The target is a BRCT domain-containing protein from Enterococcus cecorum.

Target sequence: MKQKYFVLTGRLNTMKREEAVRFIQEHGGIVQSMVTEKTDYLIVGSFQVNLFNQQHLSRKRKMANKLVEAGCEIHIINEEQLLSWMNDIGTA

Starting binder: SSKREWRRLQKEIKKEARKASKRVLRANGIDVRGARMRFWIQPFENDNPEVSGDNILQVKVRVDRGGKTNFVWVYFNQKDIDRIRRMLAQ

Modelled complex:
Amino acid sequence: MKQKYFVLTGRLNTMKREEAVRFIQEHGGIVQSMVTEKTDYLIVGSFQVNLFNQQHLSRKRKMANKLVEAGCEIHIINEEQLLSWMNDIGTA
Amino acid sequence: SSKREWRRLQKEIKKEARKASKRVLRANGIDVRGARMRFWIQPFENDNPEVSGDNILQVKVRVDRGGKTNFVWVYFNQKDIDRIRRMLAQ
Repeated sequence: MKQKYFVLTGRLNTMKREEAVRFIQEHGGIVQSMVTEKTDYLIVGSFQVNLFNQQHLSRKRKMANKLVEAGCEIHIINEEQLLSWMNDIGTA
Repeated sequence: SSKREWRRLQKEIKKEARKASKRVLRANGIDVRGARMRFWIQPFENDNPEVSGDNILQVKVRVDRGGKTNFVWVYFNQKDIDRIRRMLAQ
């Protein structure tokens, strides 16, 4: 995670958002509030919708897809991949 | 009784959460035909800035189809709950 830029979107099922942010920061990562050309990883949690706004697609995912199409190297990972990475760090 | 009203309300909340889950999953290219769904109704937890608002309830929905599991979180505000209560009172 050292010197890598992270953005979180969606909802994590196994931990609070604050817990994930703290872990990333403690291991040298930088958590951004929005996706930029500097973003290395977009962490995508579970889908979220308000009852009457049922096309709640993450603005962060849309921006990441746009930047990847423009040639940026952004890795989109899910919660299971995040947990696997966190576990590898904890046992390494 | 208030227990019967609560059970009727929960049933309707789950029905709405099912519809919302199917729509968001279909919009993301996920097939939900014949999917099994489980529902957990909880007080709203305001730990996600992407869905901030006057929500009072959240429903975690587990969707199982073809050996694959997806989760959807559906959020209800007071107006949503009031509308459902009015429907049930007819």

All structures and binding outcomes here come from computational prediction, and none has been measured experimentally.

## Round 1: position 83

The substitution is R to Y at position 83, in the binder's second helix, where the arginine lies against target F52. Predicted binding is essentially unchanged, and the parent stays. The tyrosine makes no lasting contact with the target, which suggests that the arginine's contact adds little.

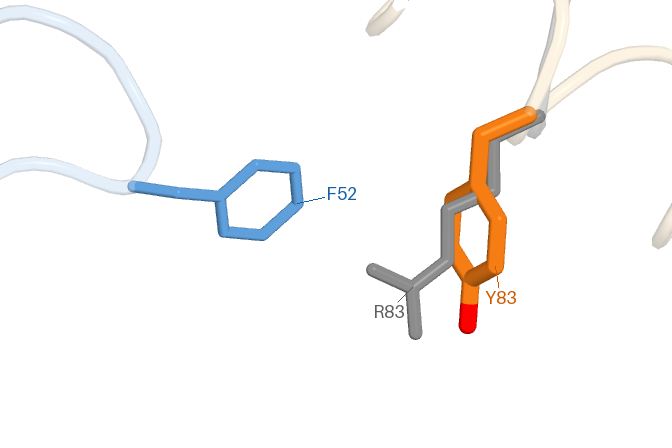
R to Y at binder position 83 near target F52, with the old side chain gray, the new one orange and target residues blue. In every panel, a dashed line is a polar contact in that particular model; a bond that most other predictions lack is treated as absent in the text.

## Round 2: positions 49 and 51

Two loop residues change: P to L at position 49, which rests on target R17, and V to I at position 51, which grazes target Q48. The calculation has no real preference, so neither is kept. The leucine leaves R17, while the isoleucine packs against Q48 and binder A27 meets target H56. These changes may offset each other.

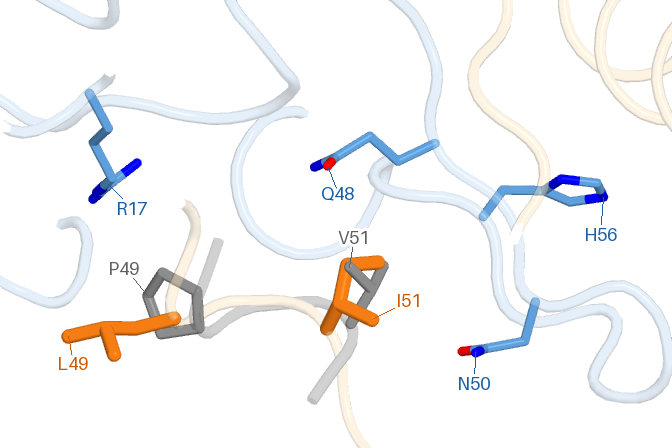
P to L at position 49 and V to I at position 51, with target R17, Q48, N50 and H56.

## Round 3: position 16

In the first helix, E to S at position 16 shortens a side chain that leans on target L51. Predicted binding holds steady, and the parent is retained. Serine only brushes L51, and binder D47 gains a hydrogen bond to the backbone of target E18. The glutamate's packing appears dispensable.

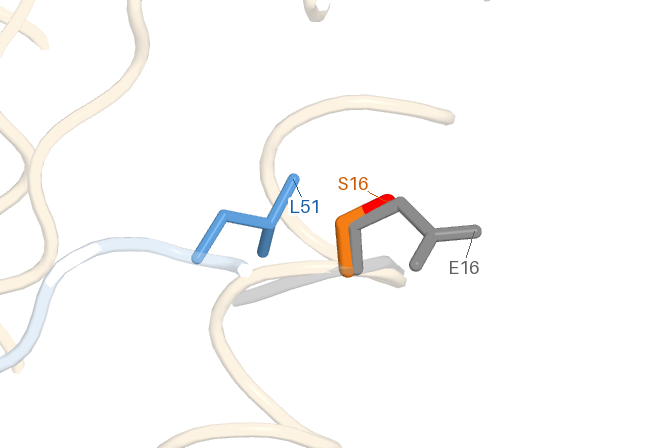
E to S at position 16, beside target L51.

## Round 4: positions 30 and 58

This round pairs I to V at position 30, a loop residue touching target F47, with Q to L at position 58, a second-strand residue hydrogen-bonded to target R11. The result is a large predicted loss, and both are discarded. The variant cannot be placed on the target with confidence. Valine offers F47 less surface and leucine's side chain cannot hydrogen-bond to R11, so either could be responsible.

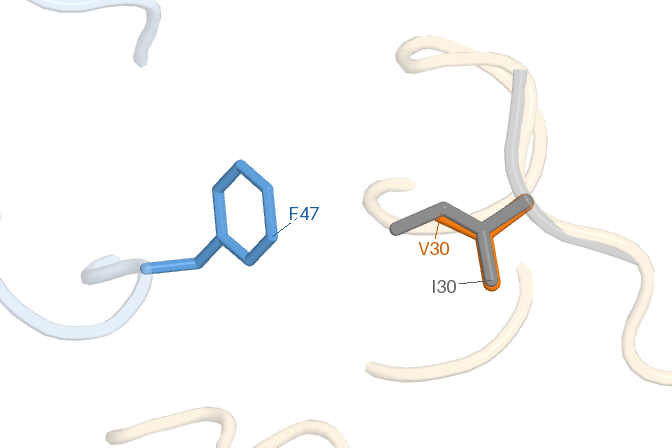
I to V at position 30 near target F47, with the variant overlaid on the parent's pose.

## Round 5: position 20

A to S at position 20 adds a hydroxyl where the first helix lightly touches target V49, L51 and Q54. There is no clear predicted gain or loss, and alanine stays. Serine still skims V49 and L51, probably too loosely for its polarity to matter.

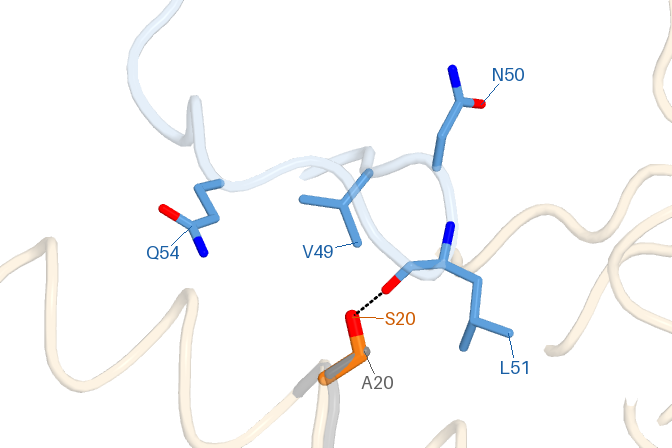
A to S at position 20, with target V49, N50, L51 and Q54.

## Round 6: position 80

D to K at position 80 reverses the charge of a second-helix residue lying against target L51 and F52. Predicted binding is about the same, so the parent stands. Lysine holds no steady contact, and binder E16 and V74 lose their packing on target L51 and V49, respectively. Binder D47 picks up the backbone of target E18, perhaps compensating.

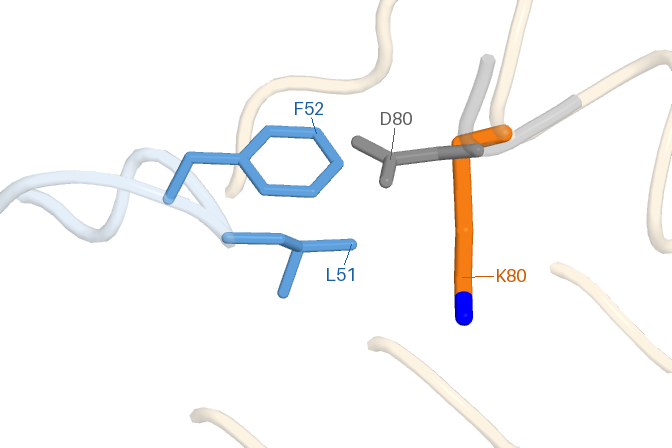
D to K at position 80, near target L51 and F52.

## Round 7: positions 23 and 58

R to S at position 23 replaces a first-helix residue that just reaches target Q54, and Q to E at position 58 alters a hydrogen-bond partner of target R11. The pair is neither favored nor disfavored by the calculation and is not adopted. Serine hydrogen-bonds to Q54, and glutamate forms a salt bridge with R11. Keeping a polar partner for R11 may be what matters, with charge adding no evident benefit.

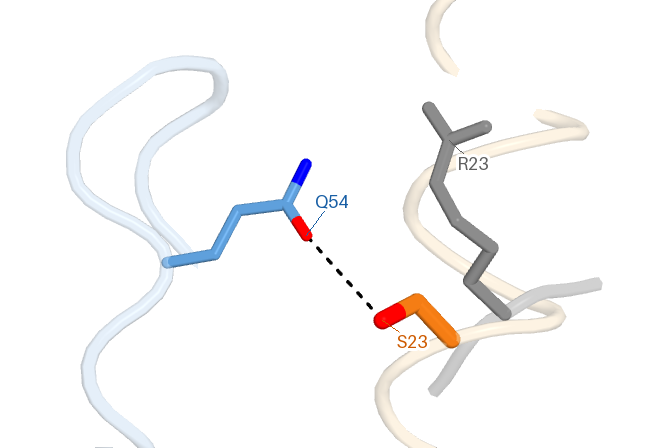
R to S at position 23, beside target Q54.

## Round 8: positions 45 and 76

The substitutions are E to L at position 45, a loop residue salt-bridged to target R11, and F to Y at position 76, a third-strand residue packed against target L51. Together they are predicted to destabilize the complex, and both are dropped.

Tyrosine keeps the L51 contact, but leucine scarcely reaches R11, which now pairs with binder D47. Binder Q58, W73 and N55 lose their hydrogen bonds to target R11, N13 and N50, respectively. A disturbed network around R11 is a plausible cause, though a hydroxyl beside nonpolar L51 could also be costly.

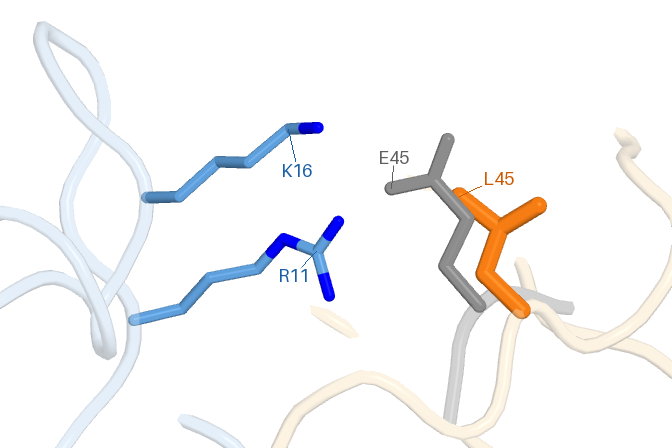
E to L at position 45, with target R11 and K16.

## Round 9: positions 45 and 51

E to N at position 45 removes the charge that pairs with target R11, while V to A at position 51 trims a residue in slight contact with target Q48. Predicted binding is effectively unchanged, and the parent remains. Residue 45 now hydrogen-bonds to R11 through its backbone, alanine stays near Q48, and binder D47 engages target R17 and E18. The salt bridge seems replaceable when other polar contacts take over.

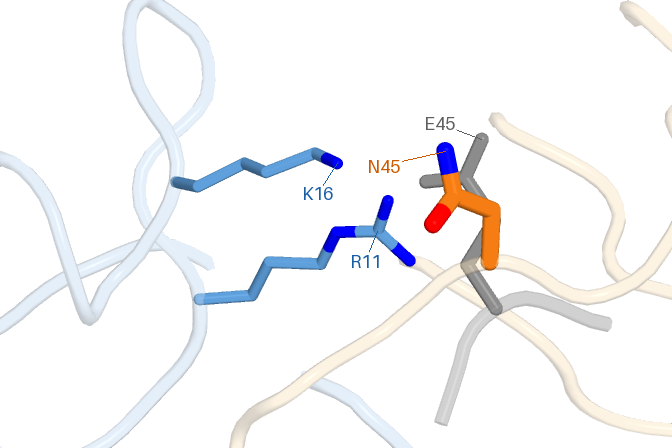
E to N at position 45, with target R11 and K16.

## Round 10: position 73

W to F at position 73 changes a third-strand residue that packs against target R11 and Q48, hydrogen-bonds to N13, and pairs its backbone with target F47 and V49. The substitution is predicted to impair binding, so tryptophan stays.

Phenylalanine preserves the backbone pairing and touches target R11 and S46, but gives up Q48 and the N13 bond. Binder Q58 and N55 also lose their hydrogen bonds, and new links from binder D47 to target R11 and binder K60 to target N13 do not make up the difference. Tryptophan's larger ring and its NH donor probably help organize this polar patch.

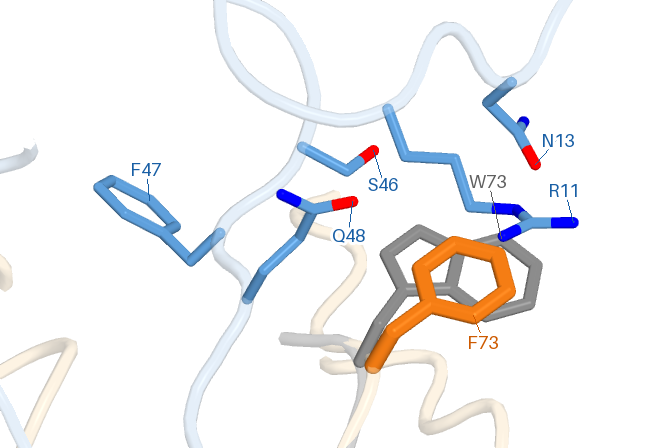
W to F at position 73, among target R11, N13, S46, F47 and Q48.

## Round 11: position 16

E to K at position 16 puts the opposite charge on the side chain lying against target L51. Predicted binding stays level, and the substitution is not kept. Lysine packs there much as glutamate does. Since serine is also tolerated, neither charge nor length seems important.

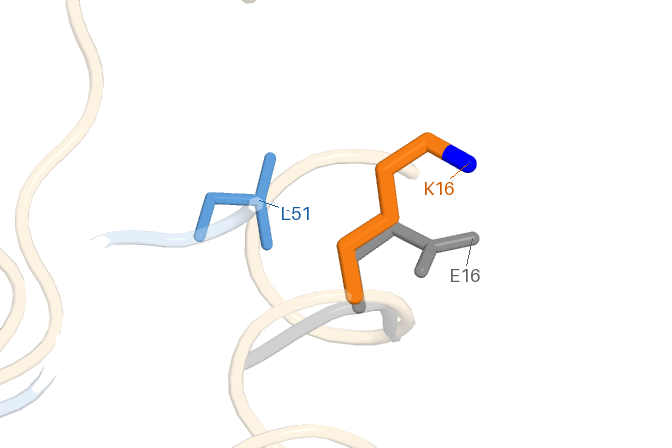
E to K at position 16, beside target L51.

## Round 12: positions 12 and 23

Both substitutions fall in the first helix: E to Q at position 12, which has no stable target contact, and R to A at position 23, at the fringe of target Q54. The calculation rates the variant alongside the parent, which stays. Glutamine makes no lasting contact either, and alanine remains marginal. Binder N55 loses its hydrogen bond to target N50, apparently at little cost.

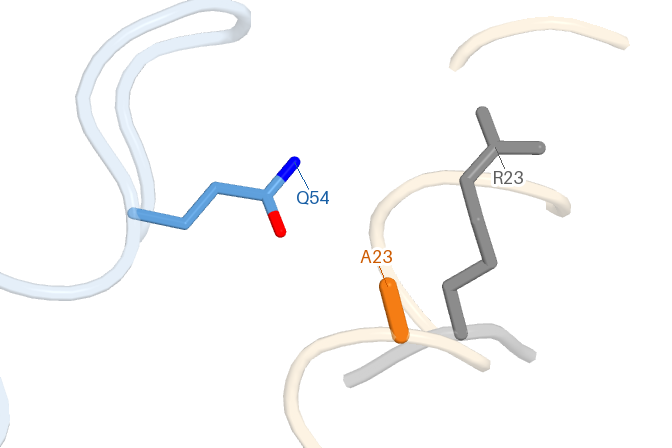
R to A at position 23, beside target Q54.

## Round 13: position 80

D to T at position 80 places a neutral, branched residue where aspartate meets target L51 and F52. Predicted binding is again unchanged, and aspartate is retained. Threonine only grazes F52. Binder E16 lets go of target L51 and binder E50 of target T9, while binder D47 gains contacts with target R17 and E18. As with lysine, the interface seems able to rearrange without penalty.

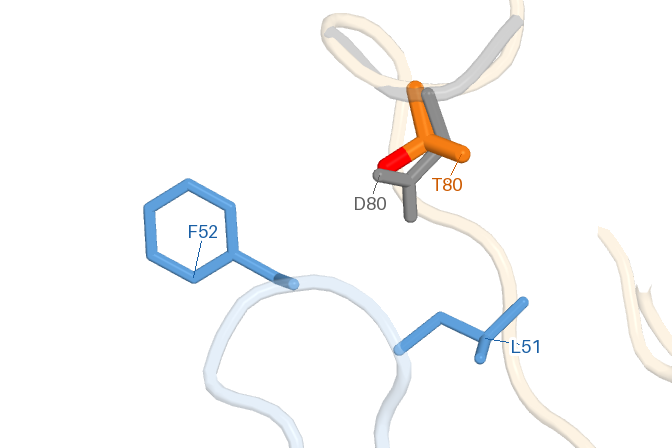
D to T at position 80, near target L51 and F52.

## Round 14: positions 48 and 71

N to S at position 48 shortens a loop residue hydrogen-bonded to target Q48 and the backbone of target G10. With it comes F to I at position 71, where the third strand rests on target N13. The pair is predicted to improve binding and becomes the new parent.

Serine gives up both hydrogen bonds and only skirts target G10, R17 and Q48. Isoleucine packs against target S46 as well as N13, and binder D47 bonds to the backbone of target R17. A beta-branched residue may suit the strand, or serine may let the loop settle, but neither substitution is tested alone.

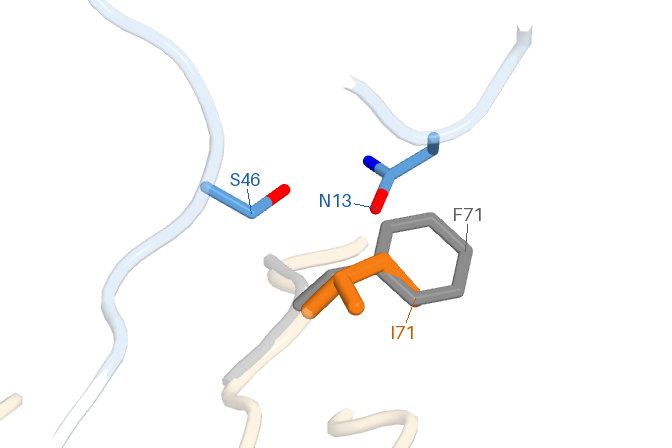
F to I at position 71, with target N13 and S46.

## Round 15: position 76

F to I at position 76 exchanges the ring lying against target L51 for a branched aliphatic side chain. This is a predicted gain, and it is carried forward.

Isoleucine keeps the L51 contact, and binder E16 and I84 now pack against target F52. Binder N55 loses its bond to target N50, and binder W73 its packing on target Q48. The smaller side chain may let the helices close around F52, which the bulky tyrosine of round 8 would be unlikely to allow.

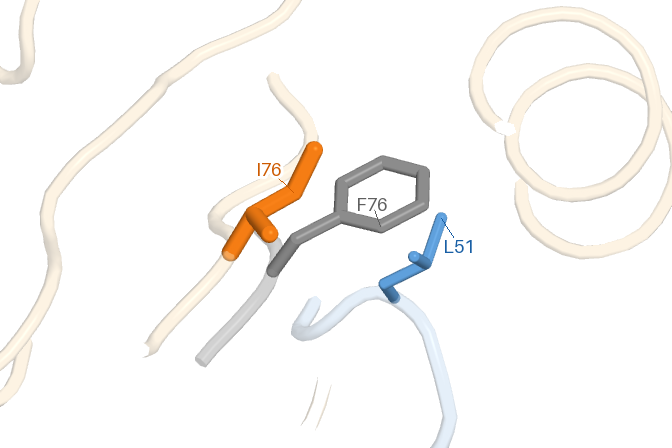
F to I at position 76, beside target L51.

## Round 16: position 49

P to K at position 49 replaces the loop proline that sits against target R17. Lysine is disfavored by the calculation, and proline stays. The new side chain hardly contacts R17, although binder V51 gains packing on target Q48. Leucine also loses R17 in round 2, where the paired substitutions carry no predicted penalty, so repulsion between lysine and arginine is a likelier explanation than lost packing alone.

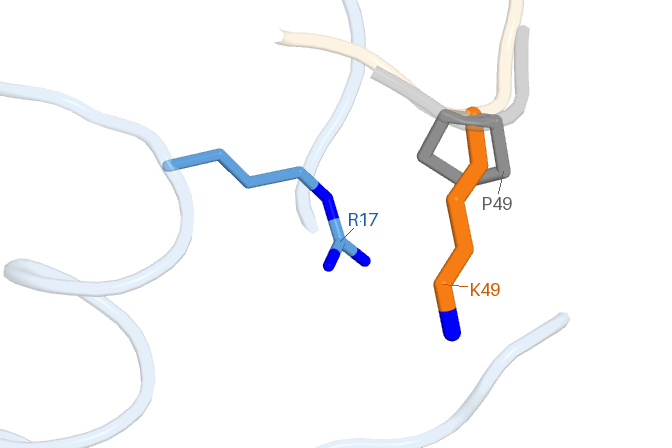
P to K at position 49, beside target R17.

## Round 17: positions 23 and 79

R to A at position 23, marginally in touch with target Q54, is combined with K to A at position 79, a second-helix residue with no persistent target contact. Predicted binding shows no real change, and the parent is kept. Residue 23 still only brushes Q54 and residue 79 stays uninvolved, suggesting that both are peripheral.

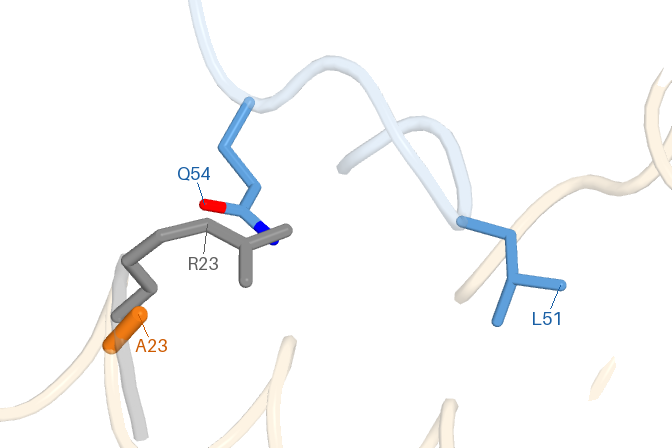
R to A at position 23, with target L51 and Q54.

## The resulting design

The best design comes from round 15 and carries N to S at position 48, F to I at position 71 and F to I at position 76. Its interface is modelled with confidence, and it shows a large predicted gain over the starting binder.

Final binder: SSKREWRRLQKEIKKEARKASKRVLRANGIDVRGARMRFWIQPFENDSPEVSGDNILQVKVRVDRGGKTNIVWVYINQKDIDRIRRMLAQ

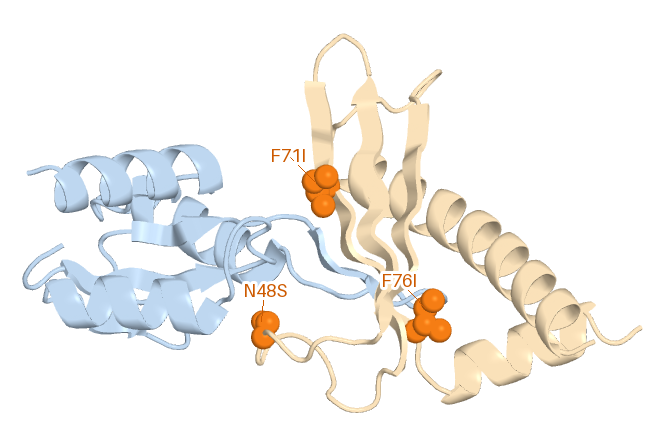
The final complex, with the target pale blue, the binder pale orange and the substituted side chains as orange spheres.

## What the target wants

The predictions favor a binder whose third strand pairs with target F47, V49 and L51 through the backbones of W73 and Y75. Nonpolar side chains surround this pairing: binder V24, L25, I30 and V72 cover target F47, V74 and I76 meet target L51, and I84 meets target F52. Isoleucine is preferred to phenylalanine at position 76, and also at 71 when tested together with serine at 48.

Around target R11 and N13, the predictions favor tryptophan at binder position 73 and polar partners at 45 and 58, which need not be charged. Binder Y75 hydrogen-bonds to target R11 and Q48, and binder E50 links target T9, G10 and K60, though neither is varied.

The calculation argues against phenylalanine at binder position 73 and lysine at 49. Leucine at 45 or 58 also deserves caution, although each is tested only with a second substitution. Binder positions 12, 16, 20, 23, 79, 80 and 83 accept the substitutions tried but offer no predicted gain.